Researcher: A glycine within a helix leaves an open patch at this site on the MI domain of Arabidopsis thaliana MA3 domain-containing translation regulatory factor 3.

The target sequence is: EVKKKIADILNEYVETGETYEACRCVRELGVSFFHHEVVKRALVTALENHAAEAPVLKLLNEAASENLISSSQMVKGFSRLRESLDDLALDIPSARTKFGLIVPKAVSGGWLDASFGYPSGE

The starting nanobody is: DVQLVESGGGLVQPGGSLRLSCAASGFDISTYIMGWFRQAPGKEREFIGAITPVGGGAWYAYSEKGRFTISRDNSKNTLYLQMNSLRPEDTAVYYCAALSLSSLSVSDIDYWGQGTLVTVSS

This is the structural model for those sequences.
Amino acid sequence: EVKKKIADILNEYVETGETYEACRCVRELGVSFFHHEVVKRALVTALENHAAEAPVLKLLNEAASENLISSSQMVKGFSRLRESLDDLALDIPSARTKFGLIVPKAVSGGWLDASFGYPSGE
Amino acid sequence: DVQLVESGGGLVQPGGSLRLSCAASGFDISTYIMGWFRQAPGKEREFIGAITPVGGGAWYAYSEKGRFTISRDNSKNTLYLQMNSLRPEDTAVYYCAALSLSSLSVSDIDYWGQGTLVTVSS
């Protein structure tokens, strides 16, 4: 249902590059508590497809700047992806490297809370 | 004219510590995401961690589990990697890297260092 709609929005976005249309569609879903799935799905798309990196980063940056996707939902989406990262790396060899570079870029861009670090061990 | 030069590598016994330095010239590291990578013989280059330009903290690959600490000294235009509790599997050439904040791609690293060899063996 909602997950399918999210997939459709992102697939259309990657093909068209229409950032504002994608944001409009996400807003129309009316399920802000589930925006973390939009975040996670978009990030996976960037991990799988080099050409999607720039569009995905642009979309997430725009969604944050419009206050469409909240900081807490951004963090939750990144956290969900982190939980599956080992599994993703089985099919996407560069997944850990790409994710590791996306995080500091998102923090620097202000759309991911700096508290989302991988904490130093003790 | 841009250059990243790593130093501080060498031979160290298991359980030992090393501090690597990465001196930058030709650009100001305070406007870049700076990162560390390593490449063990016969393996792909592996992300270790990165640090945001100002105040944002550092992000580490999960595999490091707090043994490594990234820091920077912007007044010396230098990036550091403190490595503790070293193991033979940490043997690799270590590289620093710079990624522009303005880039929408995370796969396209702007600058790489030449690398410094760390050998951990008894």
């Amino acid at each position: 249902e909602v997950k399918k709609k999210i997939a459709d929005i992102l697939n259309e976005y990657v093909e068209t590059g229409e950032t504002y249309e994608a944001c409009r569609c996400v807003r129309e879903l009316g399920v802000s508590f589930f925006h973390h799935e939009v975040v996670k799905r978009a990030l996976v798309t960037a991990l799988e497809n080099h050409a999607a990196e720039a569009p995905v980063l642009k979309l997430l940056n725009e969604a944050a700047s419009e206050n469409l996707i909240s900081s807490s939902q951004m963090v939750k989406g990144f956290s969900r992806l982190r939980e599956s990262l080992d599994d993703l790396a089985l099919d996407i060899p560069s997944a850990r490297t790409k994710f590791g570079l996306i995080v500091p870029k998102a923090v620097s861009g202000g759309w991911l809370d700096a508290s989302f670090g991988y904490p130093s061990g003790e | 004219d841009v250059q990243l030069v790593e130093s501080g590598g060498g031979l160290v016994q298991p359980g030992g510590s090393l501090r690597l330095s990465c001196a930058a010239s030709g650009f100001d590291i305070s406007t870049y995401i700076m990162g560390w990578f390593r490449q063990a013989p016969g393996k792909e280059r592996e992300f270790i961690g990165a640090i945001t330009p100002v105040g944002g903290g550092a992000w580490y690959a999960y595999s490091e589990k707090g043994r490594f600490t990234i820091s920077r000294d912007n007044s010396k235009n230098t990036l550091y990697l403190q490595m503790n509790s070293l193991r033979p599997e940490d043997t690799a050439v270590y590289y620093c890297a710079a990624l522009s904040l303005s880039s929408l791609s995370v796969s396209d690293i702007d600058y790489w260092g030449q690398g410094t060899l760390v050998t951990v063996s008894s």

How do they meet, numbering each chain sequentially?

Modeller: All the structures and outcomes here are computed predictions, not measurements. That glycine, target Gly100, lies under binder Phe47 in the framework and Trp59 in CDR2. In CDR3, Val106 rests against target Leu101 and Ile102, while the loop hydrogen-bonds to target Glu53 and Lys105.

Researcher: What does Ala58Ser/Leu104Trp do to the binder?

Modeller: Predicted binding is about the same, so the starting design stays. In CDR3, Trp104 reaches beyond target Ala54 to Leu57, Lys58 and Asn61, while Ser58 remains peripheral. However, the binder shifts and its Ser107 loses hydrogen bonding to target Glu53, which may cancel the gain.

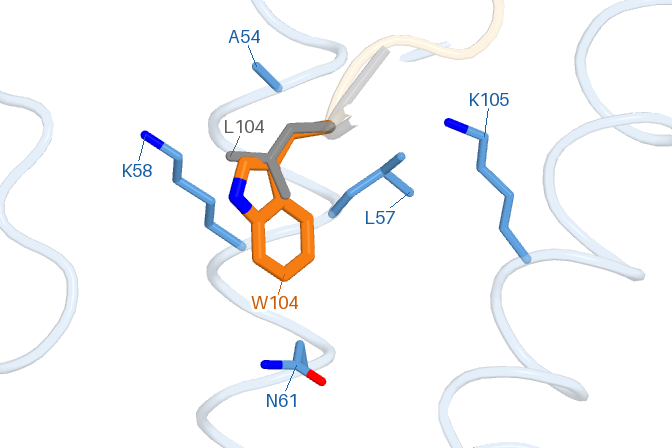
Binder Leu104Trp is shown with the old side chain gray, the new one orange, and target Ala54, Leu57, Lys58 and Asn61 blue. Here and below, any dashes link polar atoms that lie close in one sampled model; the discussion ignores those that don't recur across predictions.

Researcher: And Ser103Arg/Leu104Thr/Ser105Arg/Ser107Gly, all in CDR3?

Modeller: This mutant is predicted to bind worse and is dropped. Arg105 hydrogen-bonds to target His50, but the bonds that binder Ser105 and Ser107 make to target Glu53 disappear. Arg103 and Thr104 only graze the surface. Losing partners for that carboxylate may contribute.

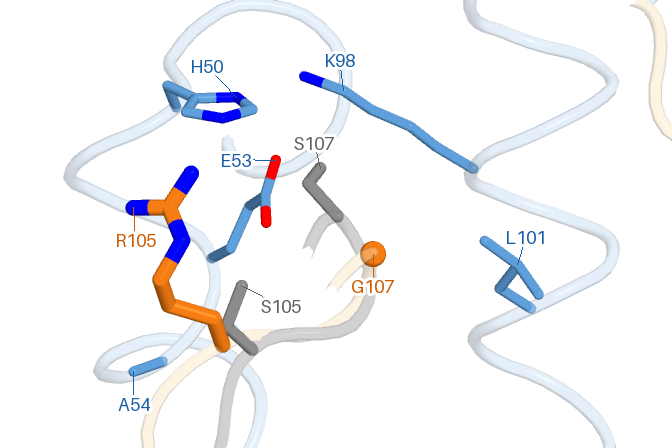
Ser105Arg/Ser107Gly appears beside target His50, Glu53 and Leu101.

Researcher: What about Trp59Tyr/Leu104Thr/Ser105Tyr?

Modeller: It is expected to enhance affinity greatly, and becomes the best design so far. Tyr59 keeps the packing on target Phe99, Gly100 and Val103, exchanging Gly117 and Tyr118 for Arg82. Tyr105 replaces serine's hydrogen bond with a broad ring against target His50 and Glu53, while Thr104 makes only light contact. Either tyrosine may fit its patch better, but their contributions cannot be separated.

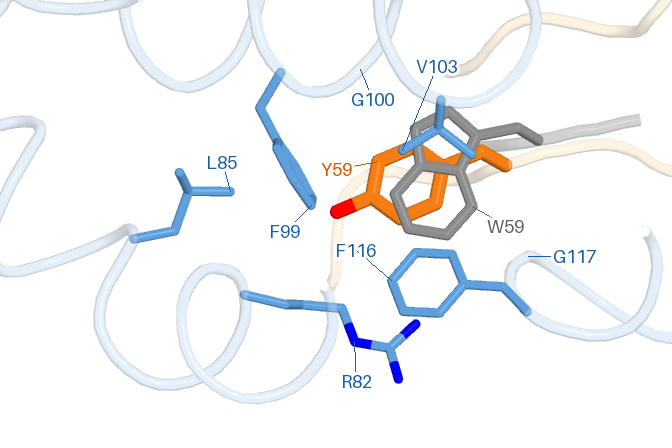
Trp59Tyr is shown among target Arg82, Phe99, Gly100 and Val103.

Researcher: From there, how does Gly56Pro/Tyr105Trp fare?

Modeller: By the model, it is far less likely to bind. Trp105 keeps tyrosine's partners and adds target Ala51, but the binder moves, and its Thr52 and Leu101 leave target Val107 and Ser108. Pro56 scarcely meets the target, though its rigid backbone might distort CDR2.

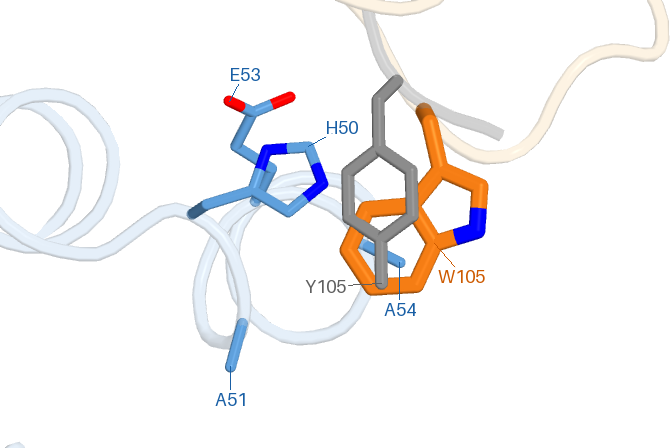
Tyr105Trp is drawn with target His50, Ala51 and Glu53.

Researcher: What happens with Ala50Phe/Gly56Lys/Thr104Trp?

Modeller: Much worse binding is predicted. At the base of CDR2, Phe50 covers target Thr97, Gly100 and Leu101, while binder Phe47 loses the latter two. The new ring may therefore crowd out its neighbour where alanine leaves room. Trp104 again reaches target Leu57, Lys58 and Asn61, and Lys56 stays at the margin.

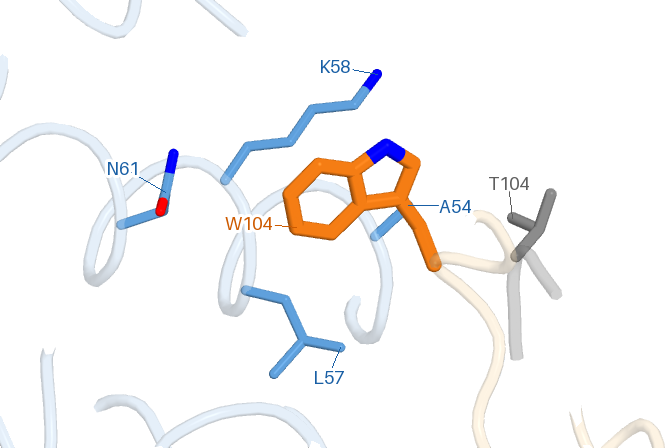
Thr104Trp appears with target Ala54, Leu57, Lys58 and Asn61.

Researcher: And Gly57Ser/Tyr105Trp/Val106Thr?

Modeller: Expected affinity hardly changes, so these are not kept. Thr106, similar in shape to valine, retains target Leu101 and Ile102 and adds a hydrogen bond to Glu53. Ser57 bonds to the backbone of target Ala114. Trp105 is tolerated in this company, which casts suspicion on Pro56 in the earlier pair.

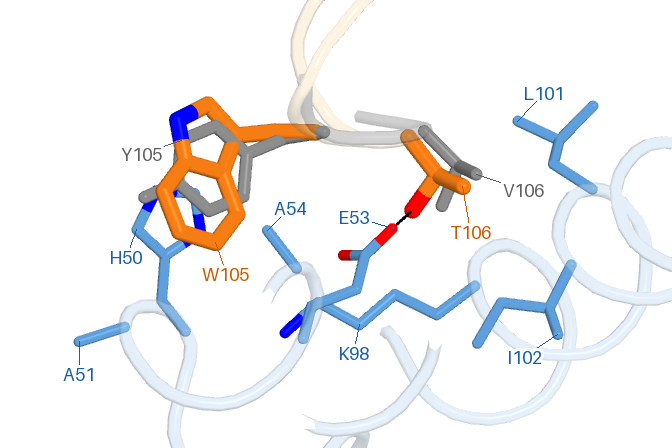
Tyr105Trp/Val106Thr is shown near target His50, Glu53, Leu101 and Ile102.

Researcher: What does Tyr59Trp/Ser103Arg/Tyr105Arg give?

Modeller: It is expected to reduce affinity. Trp59 spreads toward target Phe116, Gly117 and Tyr118 but leaves Arg82. Arg105 hydrogen-bonds to target His50, and Arg103 keeps serine's backbone bond to target Lys105. Removing one or both tyrosines may cost more than these contacts return.

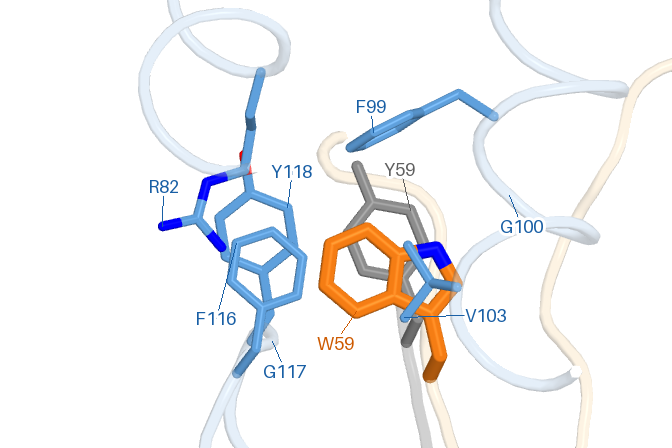
Tyr59Trp is drawn among target Arg82, Phe99, Phe116 and Tyr118.

Researcher: How about Gly56Lys/Ala58Asp in CDR2?

Modeller: This mutant is predicted to bind better and becomes the best design so far. Lys56 only brushes target Val107 and Ala114, and Asp58, like alanine, skims target Gly117 and Tyr118. The contacts do not explain the improvement.

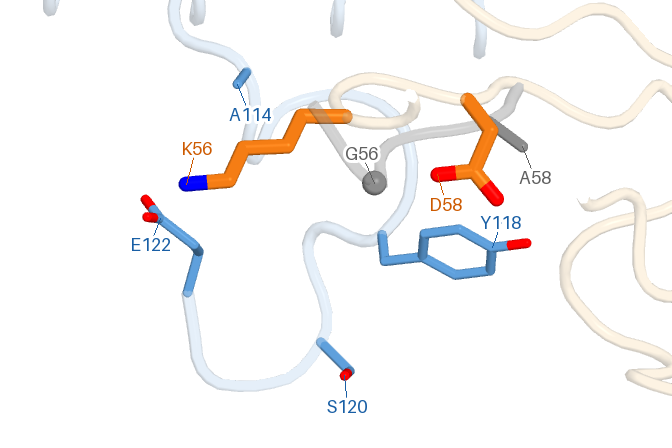
Gly56Lys/Ala58Asp appears with target Ala114, Tyr118, Ser120 and Glu122.

Researcher: And adding Ser103Gln/Val106Tyr?

Modeller: That is expected to reduce affinity sharply. Gln103 hydrogen-bonds to target Lys105 and Trp111, and Tyr106 extends to target Ala46 and Leu57. Meanwhile, framework Phe37 and Phe47 both lose target Thr97. A bulky ring in valine's place may prop the framework away from that helix.

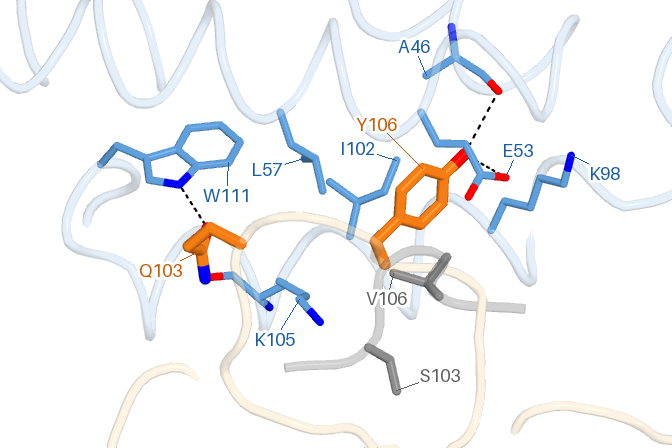
Ser103Gln/Val106Tyr is shown with target Ala46, Glu53, Lys105 and Trp111.

Researcher: What comes of Lys56Gly/Asp58Ala/Ser103Arg/Ser107Leu?

Modeller: It is slightly more likely to bind, by the model, and is carried forward. Positions 56 and 58 revert with little change in contact, and Arg103 preserves the backbone bond to target Lys105. Where serine only grazes target His50, Leu107 lies against Thr97 and Lys98. Covering the nonpolar parts of those side chains could explain the small gain.

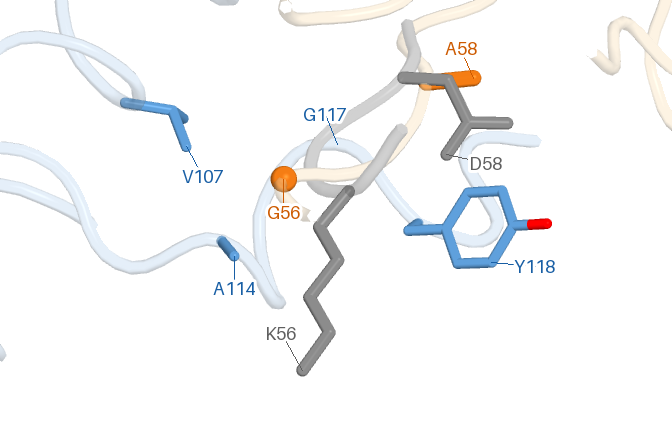
Lys56Gly/Asp58Ala is drawn beside target Val107, Ala114, Gly117 and Tyr118.

Researcher: What about Tyr59Trp/Thr104Leu/Leu107Gly?

Modeller: The prediction is far worse binding. Trp59 again lacks target Arg82, and Gly107 gives up leucine's packing. Leu104 trades a backbone bond to target Lys105 for side-chain contacts. The binder shifts and its Phe37 leaves target Thr97, so the penalty may have several sources.

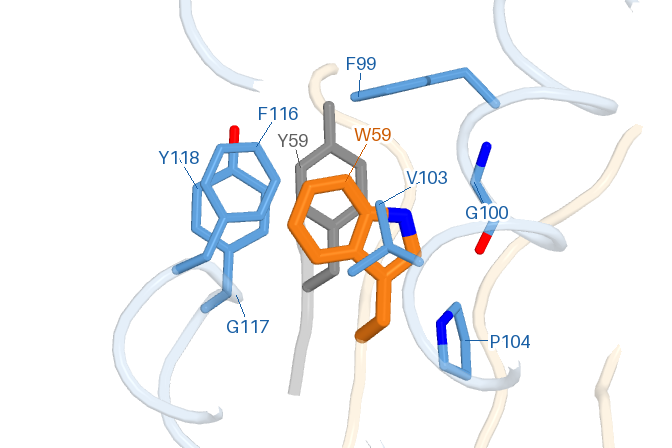
Tyr59Trp appears among target Phe99, Gly100, Val103 and Pro104.

Researcher: And Gly57Ile/Thr104Leu/Tyr105Arg/Leu107Gly?

Modeller: It is predicted to bind about equally well, so the best design so far stands. Ile57 adds packing on target Val107, Ala114 and Gly117, perhaps offsetting the loss of binder Leu107. Arg105 still covers target His50 and Glu53. Because Leu104 and Gly107 are tolerated here, Trp59 looks the likelier problem in the previous mutant.

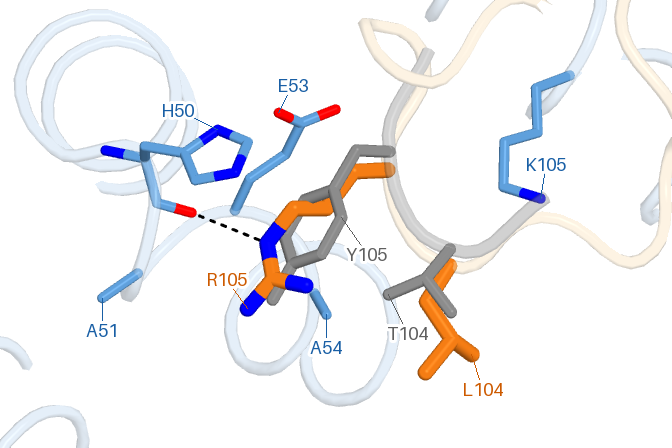
Thr104Leu/Tyr105Arg is shown near target His50, Glu53, Ala54 and Lys105.

Researcher: How does Leu101Arg/Val106Lys do in CDR3?

Modeller: Binding becomes much less likely, by the model. Lys106 loses valine's packing on target Lys98, Leu101 and Ile102, along with the backbone bond to Glu53. Arg101 leaves target Ser108, and the binder repositions. A positive charge probably suits this greasy, lysine-flanked patch poorly.

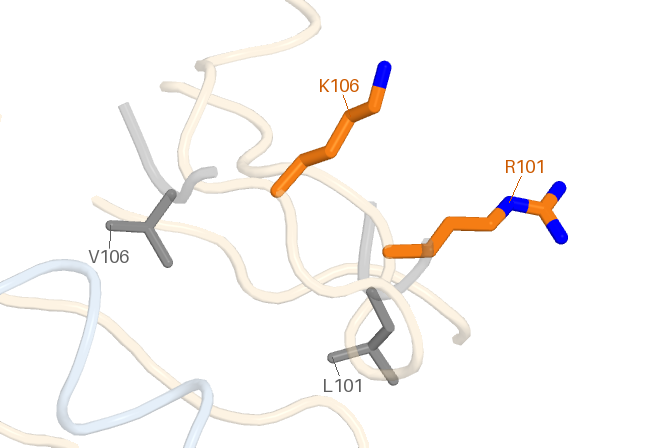
Leu101Arg/Val106Lys is shown with the old binder overlaid on the new pose and no target residue near enough to draw.

Researcher: What is the effect of Thr52Phe/Thr104Ser?

Modeller: Affinity is expected to fall. In CDR2, Phe52 keeps target Pro104 and Val107 and adds Val103, Ala114 and Gly117. But Ser104 lacks the backbone bond to target Lys105, and binder Tyr105 slips off target His50. Accommodating the larger ring may be what moves the binder.

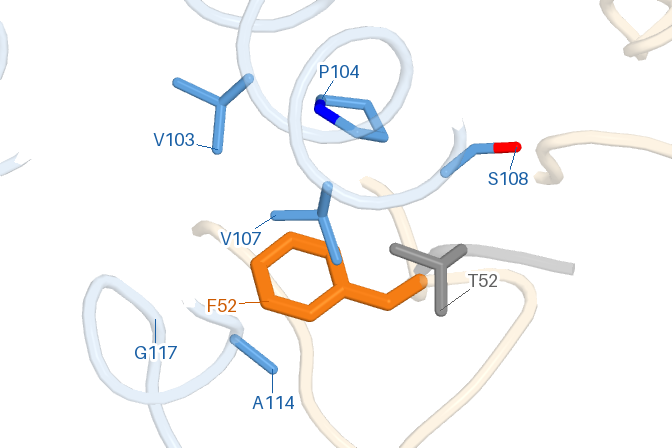
Thr52Phe is drawn among target Val103, Pro104, Val107 and Ala114.

Researcher: And Pro53Ala/Ala58Pro/Tyr59Trp/Arg103Ser?

Modeller: This mutant is predicted to bind far worse. Trp59 loses target Arg82, Phe99 and Gly100 as the binder shifts, and framework packing on target Thr97 and Leu101 thins. Ser103 keeps its backbone bond. Ala53 and Pro58 make little or no contact, but moving a proline could reshape CDR2.

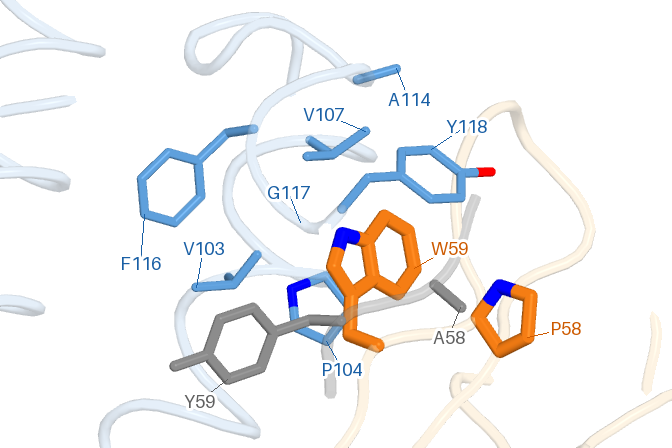
Ala58Pro/Tyr59Trp appears with target Val103, Pro104, Val107 and Gly117.

Researcher: Which design comes out best overall?

Modeller: The one carrying Trp59Tyr/Ser103Arg/Leu104Thr/Ser105Tyr/Ser107Leu. It is predicted to bind far better than the start, with a confidently modelled interface.

Its sequence is: DVQLVESGGGLVQPGGSLRLSCAASGFDISTYIMGWFRQAPGKEREFIGAITPVGGGAYYAYSEKGRFTISRDNSKNTLYLQMNSLRPEDTAVYYCAALSLSRTYVLDIDYWGQGTLVTVSS

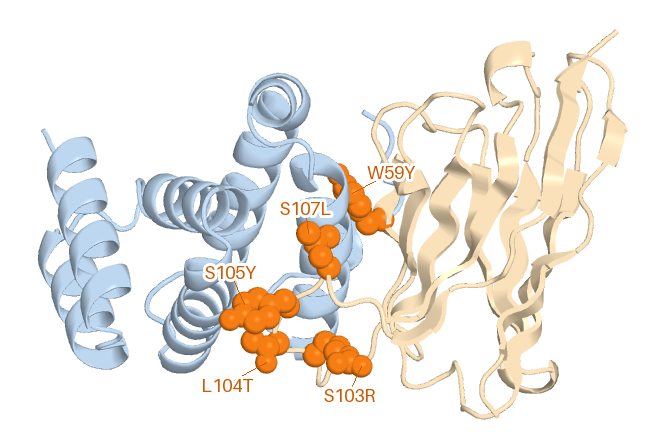
The whole complex shows the target pale blue, the binder pale orange, and side chains that differ from the start as orange spheres.

Researcher: So what does this target want from a binder?

Modeller: The predictions favor broad coverage of the target helix from Thr97 to Ser108, using binder Ile33, Phe37, Phe47, Thr52 and Leu101, with tyrosine at 59 over the glycine patch. Every mutant restoring Trp59 fares worse, although none isolates it.

In CDR3, they favor a compact, uncharged residue at 106 against target Leu101 and Ile102, and backbone hydrogen bonds to target Glu53 and Lys105. Position 105 suits a large side chain across target His50 and Glu53: tyrosine, with tryptophan or arginine tolerated in some combinations. Leucine at 107 may add a little.

They disfavor mutants with tyrosine or lysine at 106, phenylalanine at 50 or 52, or new prolines in CDR2, though each comes with other mutations. Extra local contact seldom appears to help when it unseats the rest of the interface.